Designing a minibinder against a HAD hydrolase from Fannyhessea vaginae

The binder covers a mostly helical surface of its target, a HAD hydrolase (family IA, variant 3) from Fannyhessea vaginae. One stretch of this surface presents several arginines and an aromatic ring among polar side chains, while a neighboring stretch offers aliphatic residues beside a lysine and an aspartate. All the structures and binding outcomes described here are inferred by computation, and none has been observed experimentally.

Target sequence: MIKVDNTYNDRPVSQPQTSENLASALGSFDAVIFDFDGTLADTSEQIISVARQVLSRFGLSRERFVDIPQLIGPPFPQAFELVFGYSSEQAQEITKQYRAIYSKLGRDAWPLFEGIDSMLHELKAAGKKLGVASSKRDHLLRRALEENEVEQVFDVILGKQDDSCEPKSQTLQNVINKLGIDASRCVMVGDRLYDVEAARACGIASIGVYYGKTAPCGELEQAGATFIVHSVEELKHALLS

Starting binder sequence: SEEEAAELAAFLDRLFERSLEVAEERGYSLSEVFRIKDDVFEELEERGGGGPEAYEEAEEEFERRLEALGN

This is the structural model for those sequences.
């Protein structure tokens, strides 16, 4: 049984939660909004591989390769500045080269986690509204969803429209607005602290997922995720209970 | 060192360029070839390998695995 304290406006102070309390709280949501990389799709190996290739050209030492997974979550090019301290100009060039390689990988680069396809269809059949809010560039996000044959399941899909510094919370807010569902009935599902922070900024609950293995141990709890799950099966149960 | 970093970058570039060639020539998915490339590199890292001789041996191992994939 996973419990979290309340970091959500107007929610009760966190207490030890029973499975009944958790299932009841989660079952109240009418709209579910997902991040993509590390949440819906198992993309970490391919992102790391391409990033390692490009970053080696820009002088990244082997000792820093352990930090490459931290690039999963924040938007490009800013992630390269944040994680490795590259200049804005370098980060832009790294991003250009990264995208040139990454786009060639196609469907093999963004397989869904096992169980996600069935979960999405079950949620839709249960009458839930589904959205995607991602820092991935919008055209790549849409291509990835289309190639996985799940694009039609989502009522709203928004990725990054350009390489501006616009925060994920703005993308998430735009998805909430387009869904037309009250914020108290929305939940954000994500695998990194950035998703939890975006949810808080928009005044909605969050479910932090660890099954993507992208977040360091404890990151999602420290960020204040409303709920935490460790498998797609747990996620499905929580959302359909 | 700078020299060691440059040797590593050149090695990774050779594996990358070879991966593109093989995927195109043999009709393999680039992601599948990349996985083999990454496995070879990670195994080299696990045994503490580095430098031109170790990189050459890793490149030969990469070729062996590519041949096995086609059989």
């Amino acid at each position: 049984m996973i419990k979290v304290d309340n970091t959500y406006n107007d929610r009760p102070v966190s207490q030890p939660q029973t499975s009944e309390n958790l299932a009841s709280a989660l079952g109240s949501f009418d709209a579910v909004i997902f991040d993509f990389d590390g949440t819906l799709a198992d993309t970490s190996e391919q992102i790391i591989s391409v990033a390692r290739q490009v970053l080696s050209r820009f002088g990244l030492s082997r000792e820093r390769f352990v930090d490459i997974p931290q690039l999963i979550g924040p938007p490009f090019p800013q992630a390269f500045e944040l994680v490795f301290g590259y200049s804005s100009e370098q980060a832009q060039e790294i991003t250009k080269q990264y995208r040139a390689i990454y786009s060639k990988l196609g469907r093999d680069a963004w397989p869904l986690f096992e169980g996600i396809d069935s979960m999405l269809h079950e949620l839709k059949a249960a009458g839930k509204k589904l959205g995607v809010a991602s820092s991935k560039r919008d055209h790549l996000l849409r291509r990835a969803l289309e190639e996985n044959e799940v694009e039609q399941v989502f009522d709203v899909i928004l990725g990054k429209q350009d390489d501006s510094c616009e925060p994920k919370s703005q993308t998430l807010q735009n998805v909430i607005n387009k869904l037309g569902i009250d914020a108290s009935r929305c939940v954000m599902v994500g695998d990194r602290l950035y998703d939890v922070e975006a949810a808080r900024a928009c005044g909605i609950a969050s479910i932090g997922v660890y099954y993507g293995k992208t977040a360091p141990c404890g990151e999602l709890e420290q960020a204040g995720a409303t709920f935490i799950v460790h498998s797609v099966e747990e996620l499905k149960h929580a959302l359909l209970s | 060192s700078e020299e060691e970093a440059a040797e590593l970058a050149a090695f990774l570039d050779r594996l990358f360029e070879r991966s593109l060639e093989v995927a195109e020539e043999r009709g393999y998915s680039l992601s599948e070839v990349f996985r083999i490339k990454d496995d070879v590199f990670e195994e080299l890292e696990e045994r503490g390998g580095g430098g031109p001789e170790a990189y050459e041996e890793a490149e030969e191992e990469f070729e062996r695995r590519l041949e096995a994939l086609g059989n």

The binder has 71 residues and meets the target mainly through the first two of its three helices. Each design makes substitutions in the reference, the best binder so far, and is compared with it. The starting sequence is the first reference.

Design 1. With L12V and F34Y, the binder ranks far worse. In the reference, Leu12 in helix 1 makes a backbone hydrogen bond with the target's Gln53, and Phe34 in helix 2 rests against the target's Ile101 and Leu105. The variant has no reliable docked structure. Valine is shorter than leucine and less suited to a helix, and tyrosine brings a hydroxyl to a nonpolar contact, so either could be responsible.

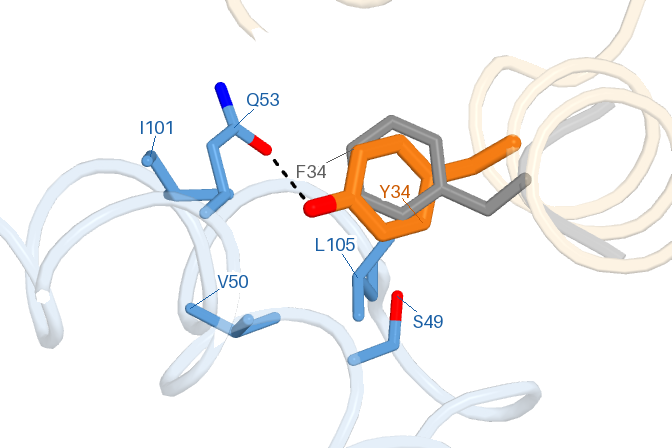
F34Y near the target's Ser49, Val50, Gln53, Ile101 and Leu105, with the old side chain gray, the new one orange and target residues blue. Only one of the repeated predictions is pictured each time, with dashes for its possible hydrogen bonds; the text goes by what most predictions agree on, which may be fewer bonds.

Design 2. Pairing F34Y with E42F gives a binder far inferior by the score. Tyr34 keeps the target's Leu105 but leaves Ile101, lying against Ser49 and Val50 and hydrogen bonding to Ser49 and Gln53. Also in helix 2, Phe42 leans on the target's Arg52, which the glutamate only grazed. The hydroxyl may draw ring 34 away from a useful hydrophobic seat, although neither design tests F34Y alone.

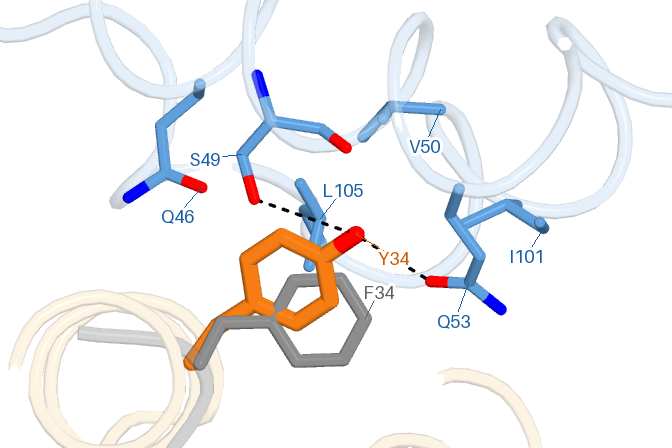
F34Y among the target's Gln46, Ser49, Val50, Gln53, Ile101 and Leu105.

Design 3. The substitutions L12I and S29D rank far worse. Ile12 trades leucine's backbone hydrogen bond for packing against the target's Arg52, Gln53 and Phe65. In the loop before helix 2, Asp29 loses serine's faint contact with the target's Asp108, perhaps through charge repulsion. Helix 1 gains further contacts, but in helix 2 Asp38 loses its hydrogen bond to the target's Ser49, and Phe41 leaves the target's Arg52. Gains on one helix may be coming at the other's expense.

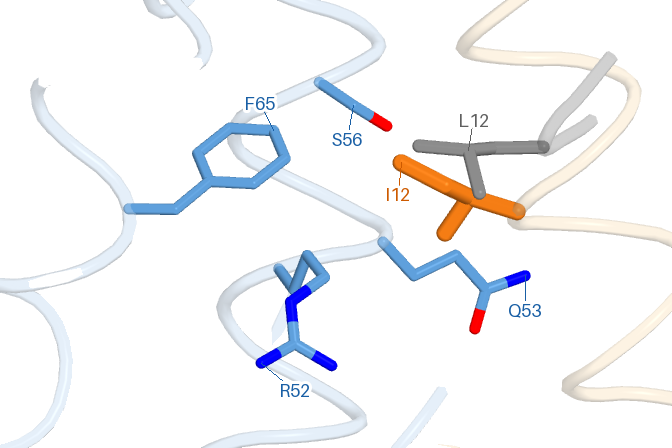
L12I beside the target's Arg52, Gln53, Ser56 and Phe65.

Design 4. Together, L20M and G50S rank better. Position 20 in helix 1 only brushes the target's Lys104, before and after, and the same holds for loop position 50 and the target's Arg62. These contacts do not explain the improvement. Both substitutions are carried forward in the new reference.

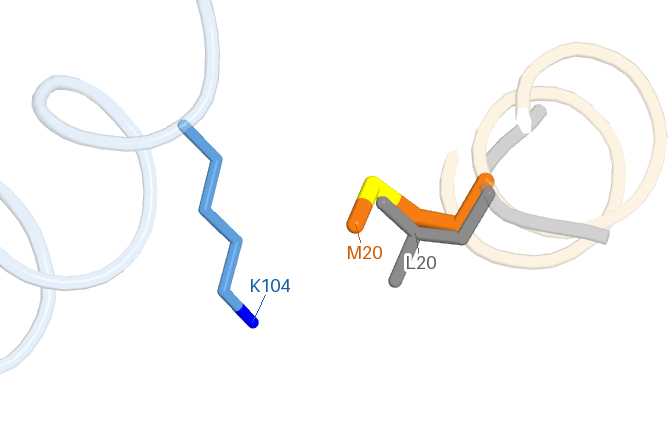
L20M next to the target's Lys104.

Design 5. A binder carrying E17K, L30V, D38E and Y55F is far inferior by the score. Lys17 in helix 1 loses a marginal contact with the target's Arg57, whose charge it now shares, and position 55 in helix 3 stays at the fringe of the target's Arg62. In helix 2, Val30 keeps the target's Leu105 and adds a backbone hydrogen bond to Asp108, while Glu38 preserves aspartate's bonds to the target's Ser49 and Arg52. However, the binder's Ser29 and Ser31 lose their hydrogen bond and packing, respectively, with the target's Asp108, and Phe34 leaves the target's Ile101. This suggests that helix 2 sits less well.

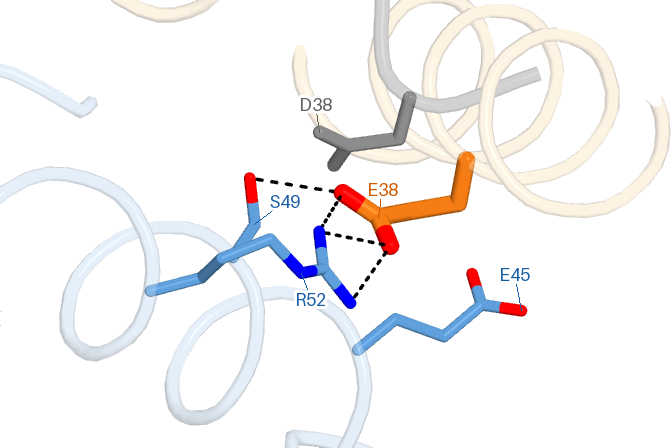
D38E with the target's Glu45, Ser49 and Arg52.

Design 6. The combination of L12K, D13S, E17D and E45K ranks far worse, and no dependable binding arrangement emerges. In the reference, Leu12 touches the target's Phe65, Asp13 bonds to the target's Gln53 and Arg57, and Glu17 lies at the edge of that arginine. The binder's Glu45, in helix 2, forms a salt bridge with the target's Arg62. Removing both bridging acids and adding two lysines probably suits this arginine-rich surface poorly.

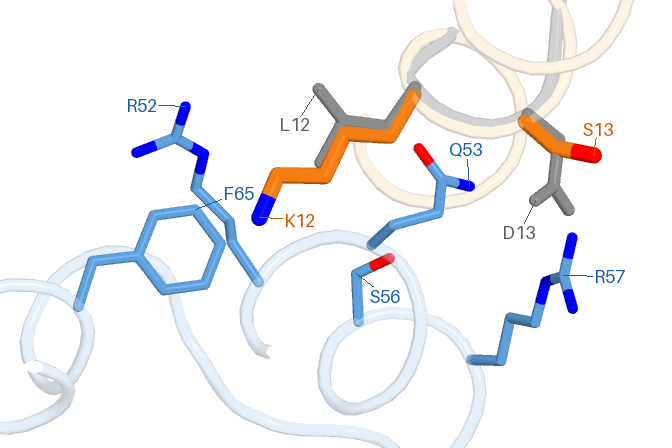
D13S and L12K laid onto the reference pose, with the target's Arg52, Gln53, Ser56, Arg57 and Phe65.

Design 7. Introducing F16L, F34Q and E45L makes the binder far inferior by the score. Its placement is too uncertain to assign contacts. In the reference, Phe16 in helix 1 covers the target's Gln53 and Ile101, and Phe34 covers Ile101 and Leu105. Both rings are now gone, as is the acid that pairs with the target's Arg62, and their separate costs cannot be told apart.

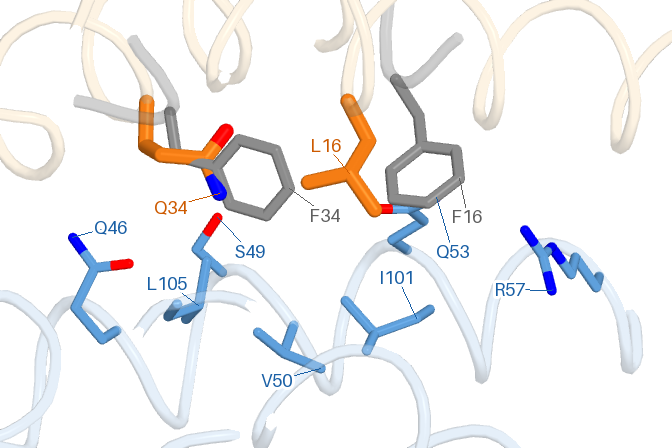
F34Q and F16L with the target's Gln46, Ser49, Val50, Gln53, Arg57, Ile101 and Leu105.

Design 8. L12F with E67D ranks far worse. Where Leu12 touches only the target's Phe65, Phe12 also reaches Arg52 and Ser56 and makes a backbone hydrogen bond with Gln53. The binder's Ala9, meanwhile, loses the target's Ser56. Position 67 in helix 3 has no lasting target contact with either acid. The contacts offer no clear reason for so large a drop.

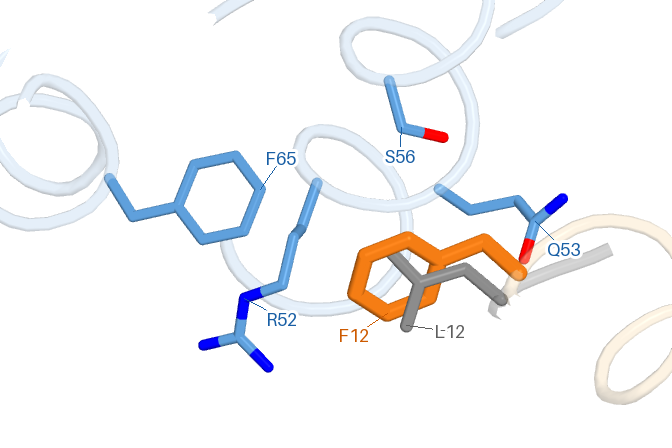
L12F against the target's Arg52, Gln53, Ser56 and Phe65.

Design 9. The set L12F, D13E, F16L and S31A is superior by the score. Phe12 makes the same contacts as in design 8. Glu13 retains the hydrogen bond to the target's Gln53 and the salt bridge to Arg57, and its longer chain also lies along that arginine. Leu16 keeps the target's Gln53 but gives up Ile101. In helix 2, Ala31 loses serine's hydrogen bond to the backbone of the target's Leu105, still touches Asp108, and gains Ala109 and a backbone hydrogen bond with Gln46. The binder's Phe34 now reaches the target's Val50, and Arg35 bonds to the backbone of the target's Asp108. Smaller residues at 16 and 31 may let the helices settle around the new ring, but no single substitution can take the credit. All four enter the reference.

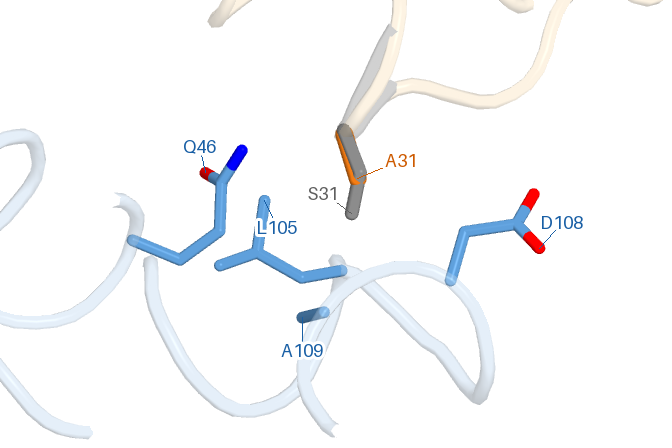
S31A beside the target's Gln46, Leu105, Asp108 and Ala109.

Design 10. With R35M and D38T in helix 2, the design ranks far worse and cannot be placed reliably. The reference's Arg35 pairs with the target's Glu45 and bonds to the Asp108 backbone, while its Asp38 binds the target's Ser49 and Arg52. Neither methionine nor threonine can form a salt bridge, so the loss of charge complementarity is a likely cause.

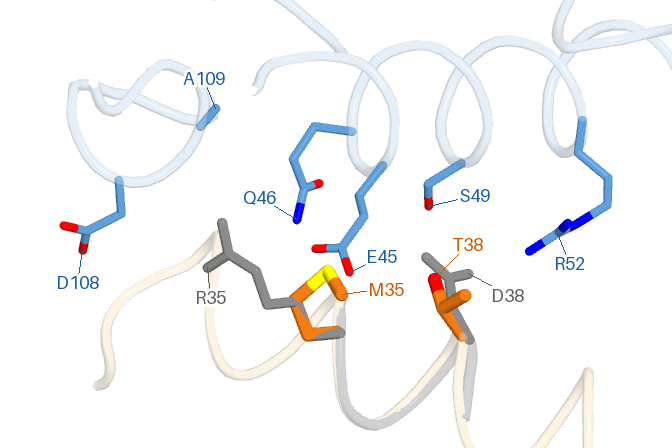
R35M and D38T laid onto the reference pose, with the target's Glu45, Gln46, Ser49, Arg52, Asp108 and Ala109.

Design 11. The variant with F12N, E32K, G49N and S50D is inferior by the score. Asn12 keeps the backbone bond with the target's Gln53 and hydrogen bonds to Ser56, but the ring's packing disappears, and the binder's Leu8 also leaves the target's Phe65. In the loop, Asn49 loses glycine's backbone hydrogen bond to the target's Arg62, which position 50 still only skims. Lys32 in helix 2 removes a like-charge approach to the target's Asp108, but any benefit appears to be outweighed.

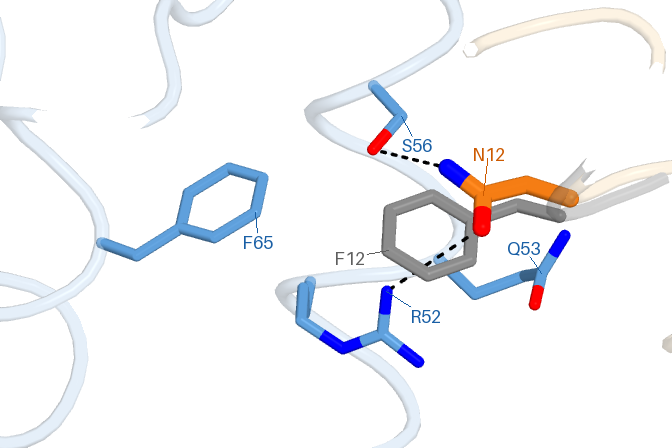
F12N with the target's Arg52, Gln53, Ser56 and Phe65.

Design 12. Combining F12L, K37Q, F41Y and G70D ranks far worse, without a trustworthy model of the complex. The reference's Phe12 and Phe41 both lie against the target's Arg52 and Phe65. Its Lys37, in helix 2, hydrogen bonds to the target's Ser49, whereas Gly70 in helix 3 has no stable contact. Leucine served at position 12 in earlier references, so any cost of restoring it presumably depends on its new neighbors.

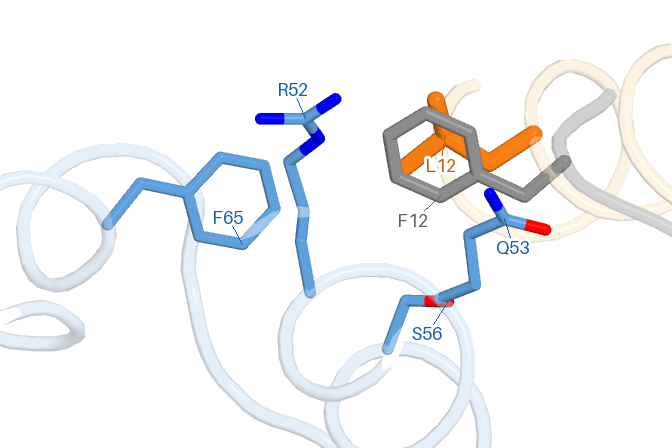
F12L near the target's Arg52, Gln53, Ser56 and Phe65.

Design 13. F12W, E13Q, L16A and E45A yield a binder far inferior by the score, again with an uncertain position on the target. Tryptophan may crowd the space between the target's Arg52, Ser56 and Phe65, and alanine at 16 offers little to the target's Gln53. As in design 6, the acids that bridge to the target's Arg57 and Arg62 are both removed.

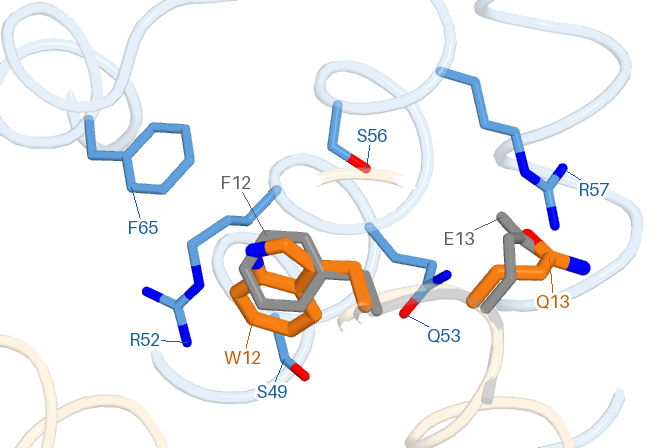
F12W and E13Q laid onto the reference pose, with the target's Ser49, Arg52, Gln53, Ser56, Arg57 and Phe65.

Design 14. The binder with D39S, F41Y and E56R ranks better. Tyr41 sits against the target's Arg52 and Phe65 just as phenylalanine did. Position 39 in helix 2 and position 56 in helix 3 have no persistent target contact before or after. The binder's Phe34 loses the target's Val50, and Tyr55 loses a hydrogen bond to the target's Arg62. The contacts leave the gain unexplained, though they show that tyrosine can fit at 41. This design becomes the reference.

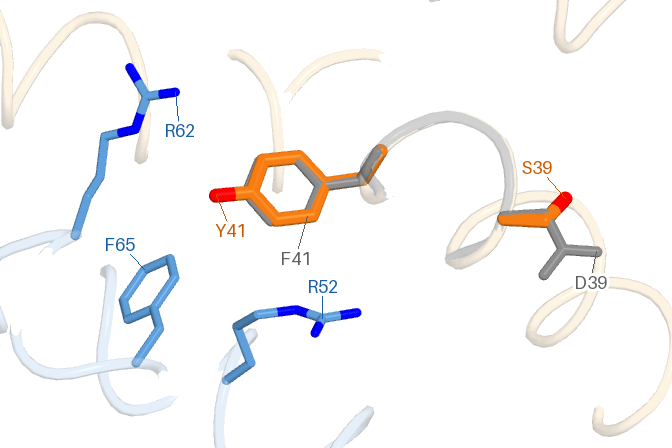
F41Y and D39S with the target's Arg52, Arg62 and Phe65.

Design 15. Applying E13R and Y41F ranks worse. Arg13 loses all of glutamate's contacts with the target's Gln53 and Arg57, while Phe41 keeps the same partners as tyrosine. The binder's Phe12 gains packing with the target's Gln53, and Tyr55 regains its bond to the target's Arg62. Replacing a salt bridge with like charges is the more evident explanation, although the lost hydroxyl could contribute.

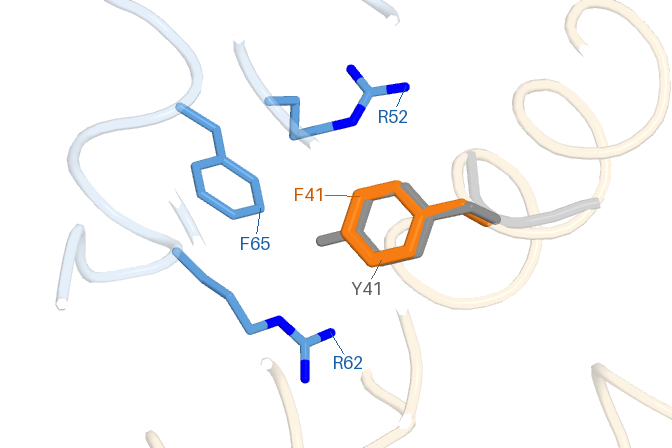
Y41F beside the target's Arg52, Arg62 and Phe65.

The best binder overall is design 14, which ranks far better than the start and has a confidently predicted interface. It carries L20M and G50S from design 4, L12F, D13E, F16L and S31A from design 9, and its own D39S, F41Y and E56R.

Final binder sequence: SEEEAAELAAFFERLLERSMEVAEERGYSLAEVFRIKDSVYEELEERGGSGPEAYREAEEEFERRLEALGN

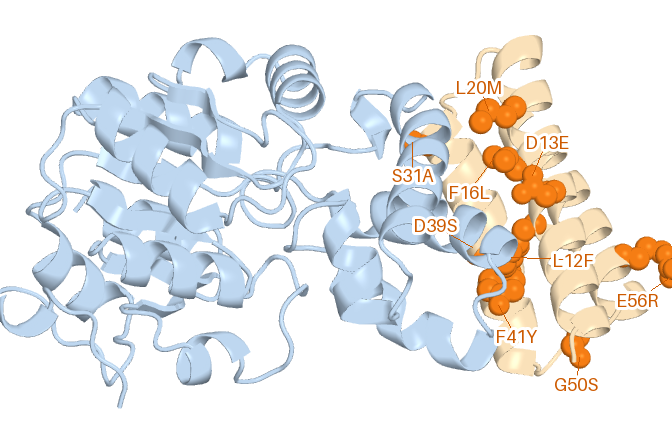
The final complex, with the target pale blue, the binder pale orange and side chains that differ from the start shown as orange spheres.

The predictions favor a binder that matches this target's charges. That means acids at binder positions 13, 38 and 45, facing the target's Arg57, Arg52 and Arg62, and arginine at 35, facing the target's Glu45. Glycine at binder position 49 supplies a further backbone bond to the target's Arg62.

They also favor two areas of packing. Around the target's Arg52 and Phe65, the best model places aromatic rings at binder positions 12 and 41, with Leu8 nearby. Phe12 is favored only in the company of Glu13, Leu16 and Ala31. On the target's Leu105 sit the binder's Leu30 and Phe34, the latter also reaching Ile101, while the small Ala31 fits against the target's Asp108 and Ala109.

For predicted binding, avoid polar groups at binder position 34, positive charge at 12, 13 or 45, and removal of the salt bridges. Since every design changes several residues, these preferences are inferences from combinations, and extra contacts alone do not guarantee a better rank.